Mutating an antibody against a cyanobacterial aldolase

The surface this antibody covered on ketohydroxyglutarate aldolase from Cyanophyceae was built around a set of strands and a loop rich in valine, proline and isoleucine. It offered a hydrophobic patch, exposed backbone available for hydrogen bonds and, to one side, acidic side chains. Every structure here was computed, and each effect reflects how a prediction model rated the interface, with nothing measured at the bench.

Target sequence: MSDEQVQHIIVTVDDRNISVIPSIVAALESAGMKVEQVLPVIGIVTGEVSQSKLEELKSVPGVASVEIDRQMRAI

Starting antibody variable domains: VH: QVQLVQSGAEVKKPGSSVKVSCKASGYTFTNDWISWVRQAPGQGLEYLGIINPRYGTANYNEKFKGRVTITADKSTSTAYMELSSLRSEDTAVYYCARFGIRPYYGDYGLDVWGQGTMVTVSS VL: DVVMTQSPLSLPVTLGQPASISCRSSQSLDDILGLIYLYWFQQRPGQSPRRLIYEGSNRASGVPDRFSGSGSGTDFTLKISRVEAEDVGVYYCMQDLTWPITFGQGTKLEIK

Predicted complex (target, then binder):
């Protein structure tokens, strides 16, 4: 398996949990995410995670979604 | 190239409403947020609100809550800002700006601005 | 609301000389990760604002390296190492740590 492949991801925090983003960042880090950016006014946390831990991040309380940050495509 | 193109200037009477459009191109519309900022003549910048086009969720500056509505149409890649109960002090240039959330592409913060829409409120 | 206070409000500068613009916030713009929620924008006469600096010190794409941002906590500075004629305009700081997003009142840079 390619579990060591690092994915660049964007985590969206549930609207109800924006006020507790520092706790959610700590939980994301404990689950294996290397946090790079936090955009607290819009509830976004970005960073890196190994492929094998990606699904675990989705179960962190307060996380609404996790998406892989892909290169922008020309339209 | 990434562009935000706004609708044309408007002249309105007090008490009416205005709806300004902001058409996005050159990127995936649902990947980043759209903000609205205004500037009264000779004055500084004032933030109105922001929308996540993917889910249609908007946050508003409390100063304008109740009078401003921000929406997005994914099918046309267009965001809208509607301001109601217009007063003379609402005379301003209204800008849309993309709020980038993907630092790998240099798209972080209010990175692309529309050309602005002059709204004049006069009796 | 977080109040952003700029000084000076008017900045006449001789071509080729350095310029420095201060921005003070009413609360710290740092977080526990060391991220800084401070931006600088330039608005040339008759144009839309243009992002110069994000995260306190990172230059946006296409911004000349004569522009630099620095500072932390509540005190931030935009520097232009050698002012050129095209730098005429109004400069704004902005914070996005605390809702609502707020701007400084602007600093008008002029060539004297």
């Amino acid at each position: 398996m390619s579990d060591e492949q690092v994915q660049h991801i964007i985590v969206t925090v549930d609207d109800r949990n924006i006020s507790v983003i520092p706790s959610i960042v700590a939980a994301l880090e404990s689950a294996g995410m290397k946090v790079e950016q936090v955009l607290p006014v819009i509830g976004i946390v970005t960073g890196e995670v190994s492929q094998s831990k990606l699904e675990e991040l989705k179960s962190v309380p307060g996380v609404a979604s996790v998406e892989i940050d892909r290169q922008m495509r020309a339209i | 190239q990434v562009q935000l193109v706004q609708s044309g200037a408007e002249v309105k009477k007090p008490g009416s409403s205005v709806k300004v459009s902001c058409k996005a191109s050159g990127y995936t519309f649902t990947n980043d947020w759209i903000s609205w900022v205004r500037q009264a003549p000779g004055q500084g910048l004032e933030y109105l609100g922001i929308i996540n086009p993917r889910y249609g969720t908007a946050n508003y500056n409390e100063k304008f809550k109740g009078r401003v509505t921000i929406t997005a149409d994914k099918s046309t890649s267009t965001a809208y800002m509607e301001l109601s109960s217009l007063r003379s002090e609402d005379t301003a240039v209204y800008y849309c700006a993309r709020f980038g959330i993907r630092p790998y592409y240099g798209d972080y913060g209010l990175d692309v601005w529309g050309q602005g829409t002059m709204v004049t409120v006069s009796s | 609301d977080v109040v952003m206070t700029q000084s000076p409000l008017s900045l006449p500068v001789t071509l080729g000389q350095p310029a420095s613009i201060s921005c003070r916030s009413s609360q710290s713009l740092d977080d526990i990760l060391g991220l800084i929620y401070l931006y600088w924008f330039q608005q040339r006469p008759g144009q839309s604002p243009r992002r110069l600096i994000y995260e306190g010190s990172n230059r946006a794409s296409g911004v000349p390296d004569r522009f630099s941002g620095s500072g932390s906590g509540t005190d931030f500075t935009l520097k232009i190492s050698r002012v050129e004629a095209e730098d005429v305009g109004v400069y704004y700081c902005m914070q996005d740590l605390t809702w609502p997003i707020t701007f400084g009142q602007g600093t008008k840079l002029e060539i004297k």

Residues are numbered sequentially along each chain, not by an antibody convention. Each candidate was made from the best design so far, called the reference, and compared with it.

1. The first candidate had arginine in place of heavy-chain Pro103, a residue in the CDR-H3 loop that only grazed the target's Thr46. The mutation was predicted to be helpful, and this candidate became the reference. The arginine lay in faint contact with the target's Glu36 and Gln37, while heavy-chain Arg102 left target Ile10 and light-chain Glu55 lost its hydrogen bond to target Gln37. These contacts did not explain the gain, though a freer backbone or a positive charge near the glutamate may have contributed.

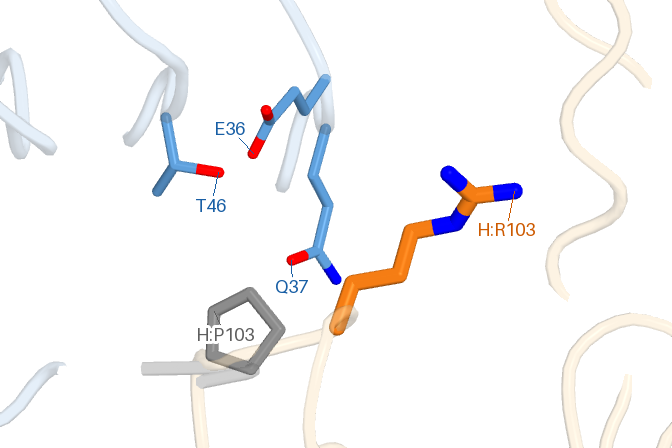
Arginine in place of heavy-chain Pro103, with the old side chain in gray, the new one in orange and the target's Glu36, Gln37 and Thr46 in blue. Each close-up shows one of several predicted models, with close polar atoms joined by dashes; some don't hold up in repeat predictions, and the text doesn't count them.

2. Next came tyrosine in place of heavy-chain Trp33 in CDR-H1 and methionine in place of light-chain Leu35 in CDR-L1. The tryptophan had rested on the target's Ile42 and Ile44, and the leucine had skimmed its Glu36, Gln37 and Val38. Predicted to be very helpful, the pair was carried forward. The tyrosine kept Ile42, and the methionine settled against Gln37 and Val38. Heavy-chain Ile101 gained contact with target Ile44, light-chain Ile32 with target Val38, and light-chain Leu97 with target Ile18. A smaller ring and a more flexible side chain may have let the surfaces fit more closely, but neither mutation was tested alone.

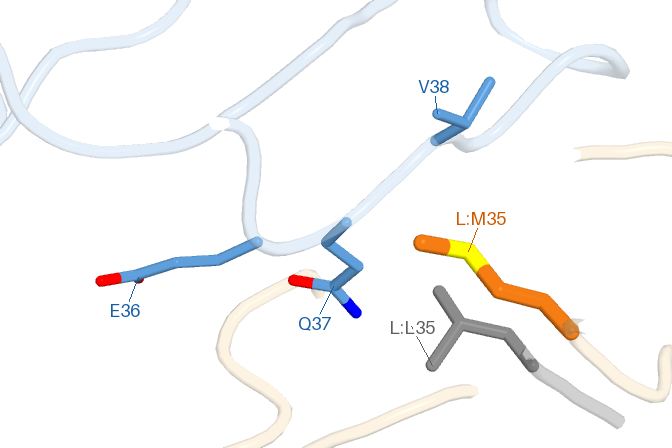
Methionine in place of light-chain Leu35, beside the target's Glu36, Gln37 and Val38.

3. This candidate carried tryptophan in place of light-chain Tyr37 in CDR-L1 and valine in place of light-chain Trp99 in CDR-L3. The tyrosine had hydrogen-bonded to the backbone of target Val38 and leaned on Pro40, while the original tryptophan had covered target Val41. The combination was predicted to be very harmful and was dropped. The antibody could not be placed on the target with confidence, leaving no new contacts to interpret. Crowding at the first position or lost packing at the second could have been responsible.

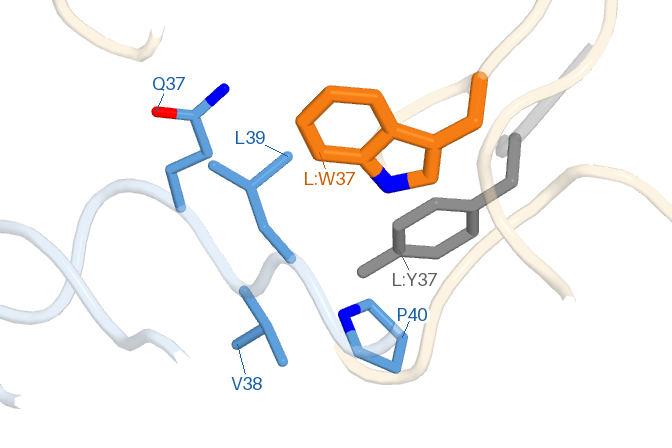
Tryptophan in place of light-chain Tyr37, with the target's Gln37, Val38, Leu39 and Pro40.

4. Phenylalanine in place of light-chain Tyr37 removed just the hydroxyl from the residue that bonded to the target's Val38 backbone and lay against its Pro40. This was predicted to be harmless, leaving things about level, and the reference kept its tyrosine. The new ring still met Pro40 without the hydrogen bond, which suggested that the bond added little.

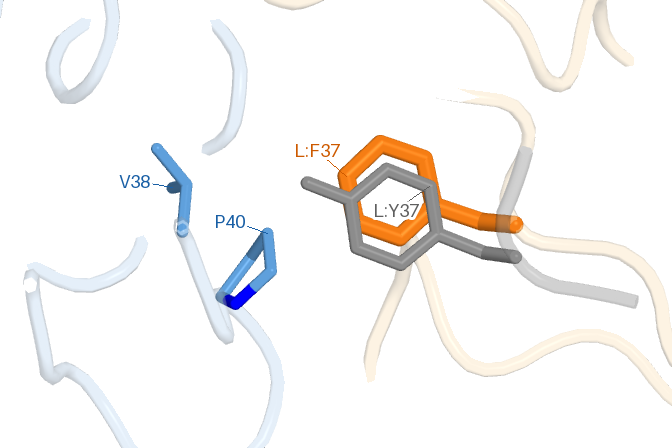
Phenylalanine in place of light-chain Tyr37, next to the target's Val38 and Pro40.

5. Two heavy-chain mutations came together: histidine in place of Asn31 in CDR-H1 and tryptophan in place of Asn59 in CDR-H2. Asn31 had sat against the target's Gln71, whereas Asn59 had scarcely reached its Arg16. The prediction was that they were very harmful, so neither was kept. No reliable arrangement of the complex emerged. Both replacements were bulkier and might have obstructed the approach, but the cause remained open.

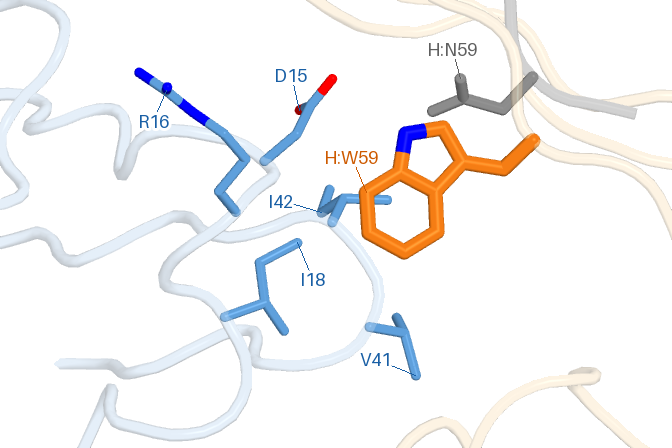
Tryptophan in place of heavy-chain Asn59, with the target's Asp15, Arg16, Ile18, Val41 and Ile42.

6. Serine in place of heavy-chain Arg102 in CDR-H3 was paired with isoleucine in place of light-chain Asp96 in CDR-L3. The arginine had formed a salt bridge with the target's Asp69 and lain along Gln71 and Met72; the aspartate had brushed target Leu39, Pro40 and Val41. Together they were predicted to be harmful, and the reference stood. The serine hydrogen-bonded to Asp69, and the isoleucine remained marginal. Heavy-chain Arg103 found the target's His8, Glu48 and Asp69, but heavy-chain Asn31 lost target Gln71 and light-chain Ile32 lost target Val38. Giving up the Asp69 salt bridge was a plausible cost, although the light-chain mutation could also have mattered.

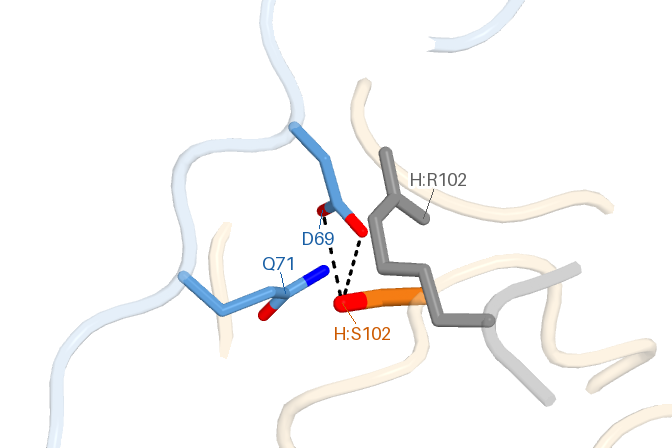
Serine in place of heavy-chain Arg102 near the target's Asp69 and Gln71, with the old binder laid onto the new pose.

7. Another candidate had tyrosine in place of heavy-chain Arg102 and lysine in place of heavy-chain Arg103. The former arginine was the salt-bridge partner of target Asp69, and the latter by now rested on target Gln37 and bonded to it through its own backbone. This pair was set aside after being predicted to be harmful. The tyrosine touched the target's Ile10 and Asp69, hydrogen-bonding to the aspartate, while the lysine kept Gln37 and bonded to the backbone of target Glu36. Light-chain Ile32 shifted from target Val38 to Pro22. A neutral hydrogen bond may have been a poor substitute for a charge pair, though the lysine's share was unknown.

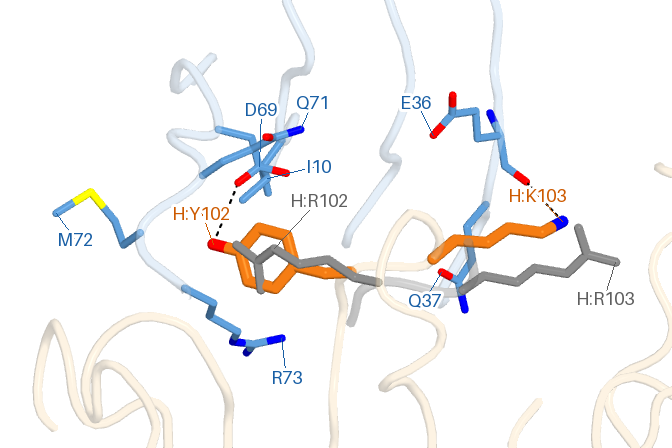
Tyrosine and lysine in place of heavy-chain Arg102 and Arg103, among target residues including Ile10, Glu36, Gln37 and Asp69.

8. In CDR-L1, phenylalanine went in place of light-chain Leu33, which had packed against Val25 on a target helix. The mutation was predicted to be very harmful and was not retained. The ring reached both Pro22 and Val25 of the target, and heavy-chain Arg103 gained a bond to the target's Glu36 backbone. However, light-chain Ile32 came away from target Val38, and light-chain Leu97 from target Ile18. The larger side chain seemed to win its own contact at the expense of other light-chain packing.

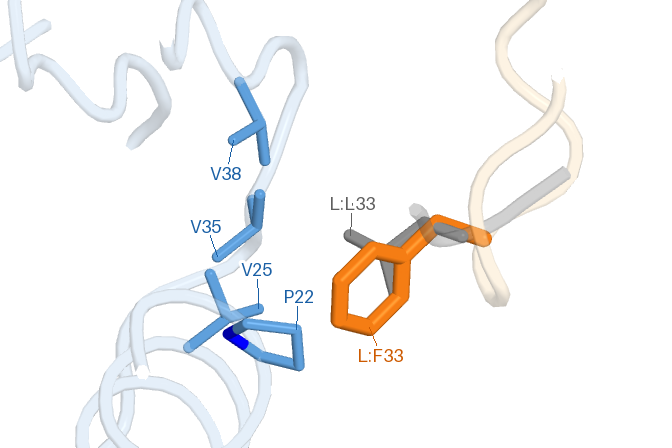
Phenylalanine in place of light-chain Leu33, with the target's Pro22, Val25, Val35 and Val38.

9. Lysine in place of heavy-chain Arg54, in CDR-H2, accompanied tyrosine in place of heavy-chain Arg102. These arginines had made salt bridges with the target's Glu67 and Asp69, respectively. The predicted effect was very harmful, leaving the reference unchanged. The lysine preserved the Glu67 bridge, but the tyrosine met only target Ile10. Heavy-chain Asn31, Tyr55 and Ile101 also lost their packing against target Gln71, Glu67 and Ile44, in that order. Losing Asp69 altogether, along with this wider loosening, probably mattered, but the two mutations could not be separated.

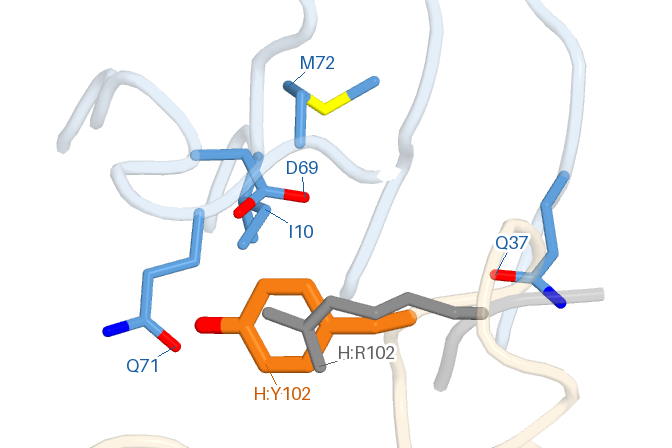
Tyrosine in place of heavy-chain Arg102, with the target's Ile10, Gln37, Asp69, Gln71 and Met72.

10. Proline in place of heavy-chain Arg103 restored the starting residue where the arginine had touched target Gln37 and made a backbone hydrogen bond to it. Going back was predicted to be very harmful, so the arginine stayed. Proline still touched Gln37, but the bond was gone. Although heavy-chain Arg102 added packing against target Asp69, the hydrophobic contacts with target Ile44, Val38 and Ile18 gained by unmutated residues in candidate 2 disappeared. Proline has no backbone amide hydrogen and restricts loop shape, and either property could have altered how both chains sat.

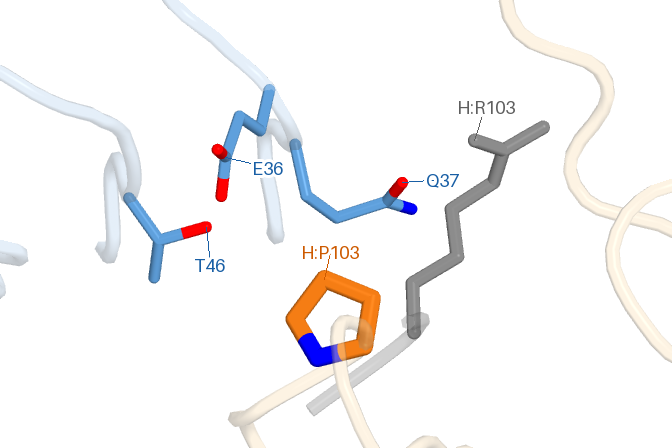
Proline in place of heavy-chain Arg103, near the target's Glu36, Gln37 and Thr46.

11. Serine in place of light-chain Thr98 trimmed a CDR-L3 residue that had only glancing contact with the target's Ile18 and Val41. The mutation was predicted to be harmless but offered no clear gain, and it was not adopted. The serine just reached Val41, so the missing methyl group had apparently been doing little.

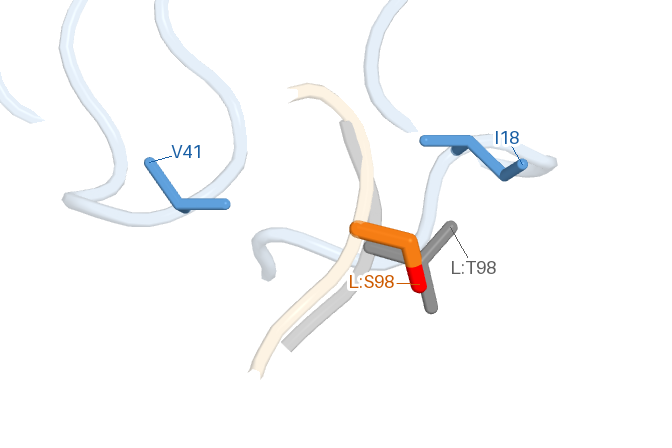
Serine in place of light-chain Thr98, beside the target's Ile18 and Val41.

12. One position earlier, lysine in place of light-chain Leu97 changed a side chain that had nestled against target Ile18. Here the prediction was a harmful effect, and the leucine remained. The lysine left Ile18 and merely skirted the target's Pro40 and Val41, while light-chain Ile32 lost target Val38. A charged tip was probably ill suited to such hydrophobic surroundings.

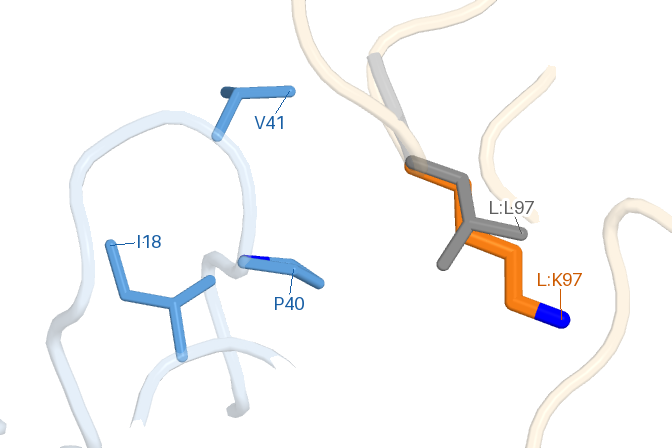
Lysine in place of light-chain Leu97, with the target's Ile18, Pro40 and Val41.

13. Also in CDR-L3, tyrosine was tried in place of light-chain Ile101, which had pressed against target Val41. It was predicted to be very harmful and was discarded. The modelled complex was too uncertain for contacts to be read. One possibility was that the long, rigid aromatic side chain did not fit a space suited to isoleucine.

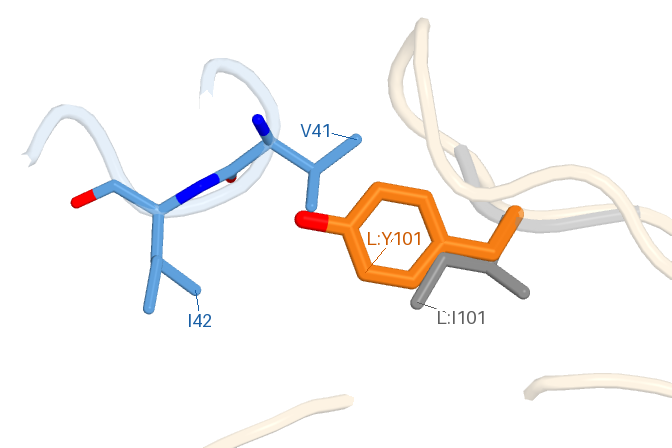
Tyrosine in place of light-chain Ile101 near the target's Val41 and Ile42, with the variant laid onto the earlier design's pose.

14. Asparagine in place of heavy-chain Arg102 changed, on its own, the residue that bridged to the target's Asp69 and lay along Gln71 and Met72. The swap was predicted to be harmful, and the reference held. Asparagine retained only Gln71. New hydrogen bonds from heavy-chain Asp32 to target Gln71 and from light-chain Glu55 to target Gln37 evidently did not compensate. This isolated mutation supported the inference that arginine's charge and reach mattered here, consistent with the serine and tyrosine candidates.

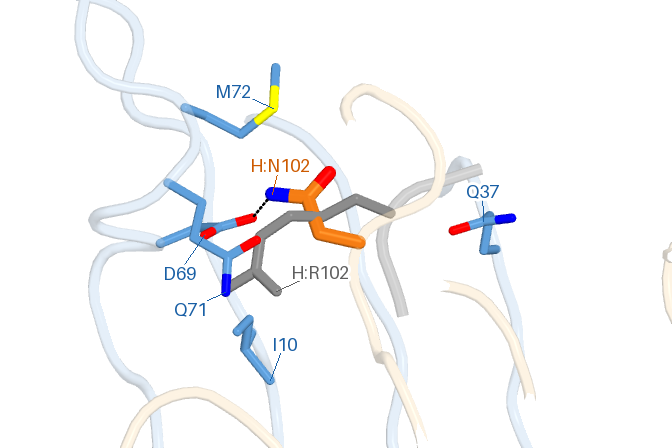
Asparagine in place of heavy-chain Arg102, with the target's Ile10, Gln37, Asp69, Gln71 and Met72.

15. Phenylalanine in place of light-chain Asp31, in CDR-L1, came with glutamine in place of light-chain Trp99. The aspartate had hardly met target Ile18, and the tryptophan had rested on target Val41. The two were predicted to be helpful and entered the reference. The phenylalanine lay among the target's Ile18, Ile21, Pro22 and Pro40, while the glutamine kept Val41 and hydrogen-bonded to its backbone. Heavy-chain Ile101 and Arg103 added hydrogen bonds to target Gln37 and Glu36, respectively, and light-chain Ile32 reached target Pro22. Covering a hydrophobic patch and satisfying a backbone group were both plausible benefits, but neither mutation could take sole credit.

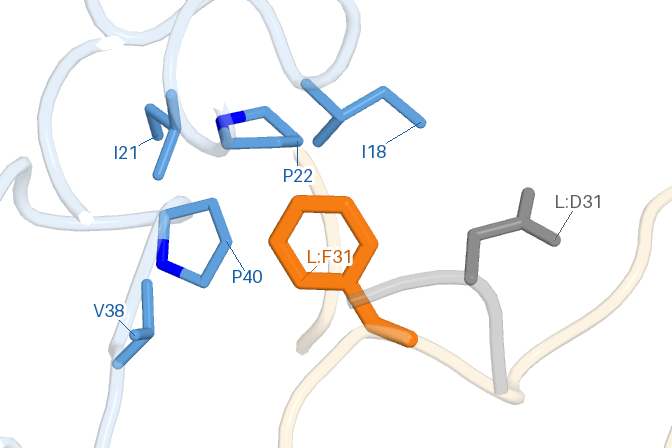
Phenylalanine in place of light-chain Asp31, with the target's Ile18, Ile21, Pro22, Val38 and Pro40.

Candidate 15 was the best design overall, with a confidently modelled interface that was predicted to be far better than the starting one. Its mutations were heavy-chain Tyr33 and Arg103 and light-chain Phe31, Met35 and Gln99.

Final sequences: VH: QVQLVQSGAEVKKPGSSVKVSCKASGYTFTNDYISWVRQAPGQGLEYLGIINPRYGTANYNEKFKGRVTITADKSTSTAYMELSSLRSEDTAVYYCARFGIRRYYGDYGLDVWGQGTMVTVSS VL: DVVMTQSPLSLPVTLGQPASISCRSSQSLDFILGMIYLYWFQQRPGQSPRRLIYEGSNRASGVPDRFSGSGSGTDFTLKISRVEAEDVGVYYCMQDLTQPITFGQGTKLEIK

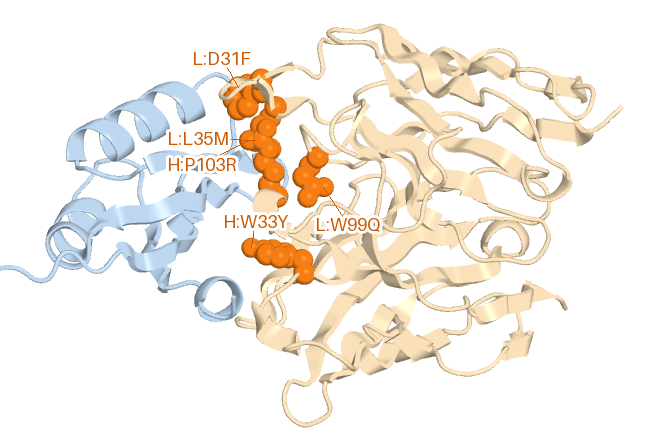
The whole final complex, with the target in pale blue, the binder in pale orange and the side chains that differ from the start as orange spheres.

Against this target, the predictions favored closely fitted hydrophobic cover from Leu39 to Ile44. Heavy-chain Tyr33, Ile50 and Phe99 surrounded target Ile42, while heavy-chain Ile101 and Tyr108 met target Leu39. Tyrosine and phenylalanine served about equally at light-chain position 37, over target Pro40. The best design extended that cover toward the target's Ile18, nearby helix and Val38, using an aromatic ring at light-chain position 31 and nonaromatic hydrophobic residues at 32, 33, 35 and 97. At light-chain position 99, glutamine could both touch target Val41 and bond to its backbone.

Around that patch, the predictions favored charge pairing and backbone hydrogen bonds. Arginine at heavy-chain position 102, facing target Asp69, outperformed every candidate that replaced it, and heavy-chain Arg54 paired with target Glu67. Heavy-chain position 103 did better with arginine than with proline, probably in part because its backbone could bond to target Gln37.

The single mutations to avoid, by these predictions, were proline at heavy-chain position 103, a short neutral residue at heavy-chain 102, lysine at light-chain 97, and bulky aromatic rings at light-chain 33 or 101. A new contact was most promising when the surrounding packing survived it.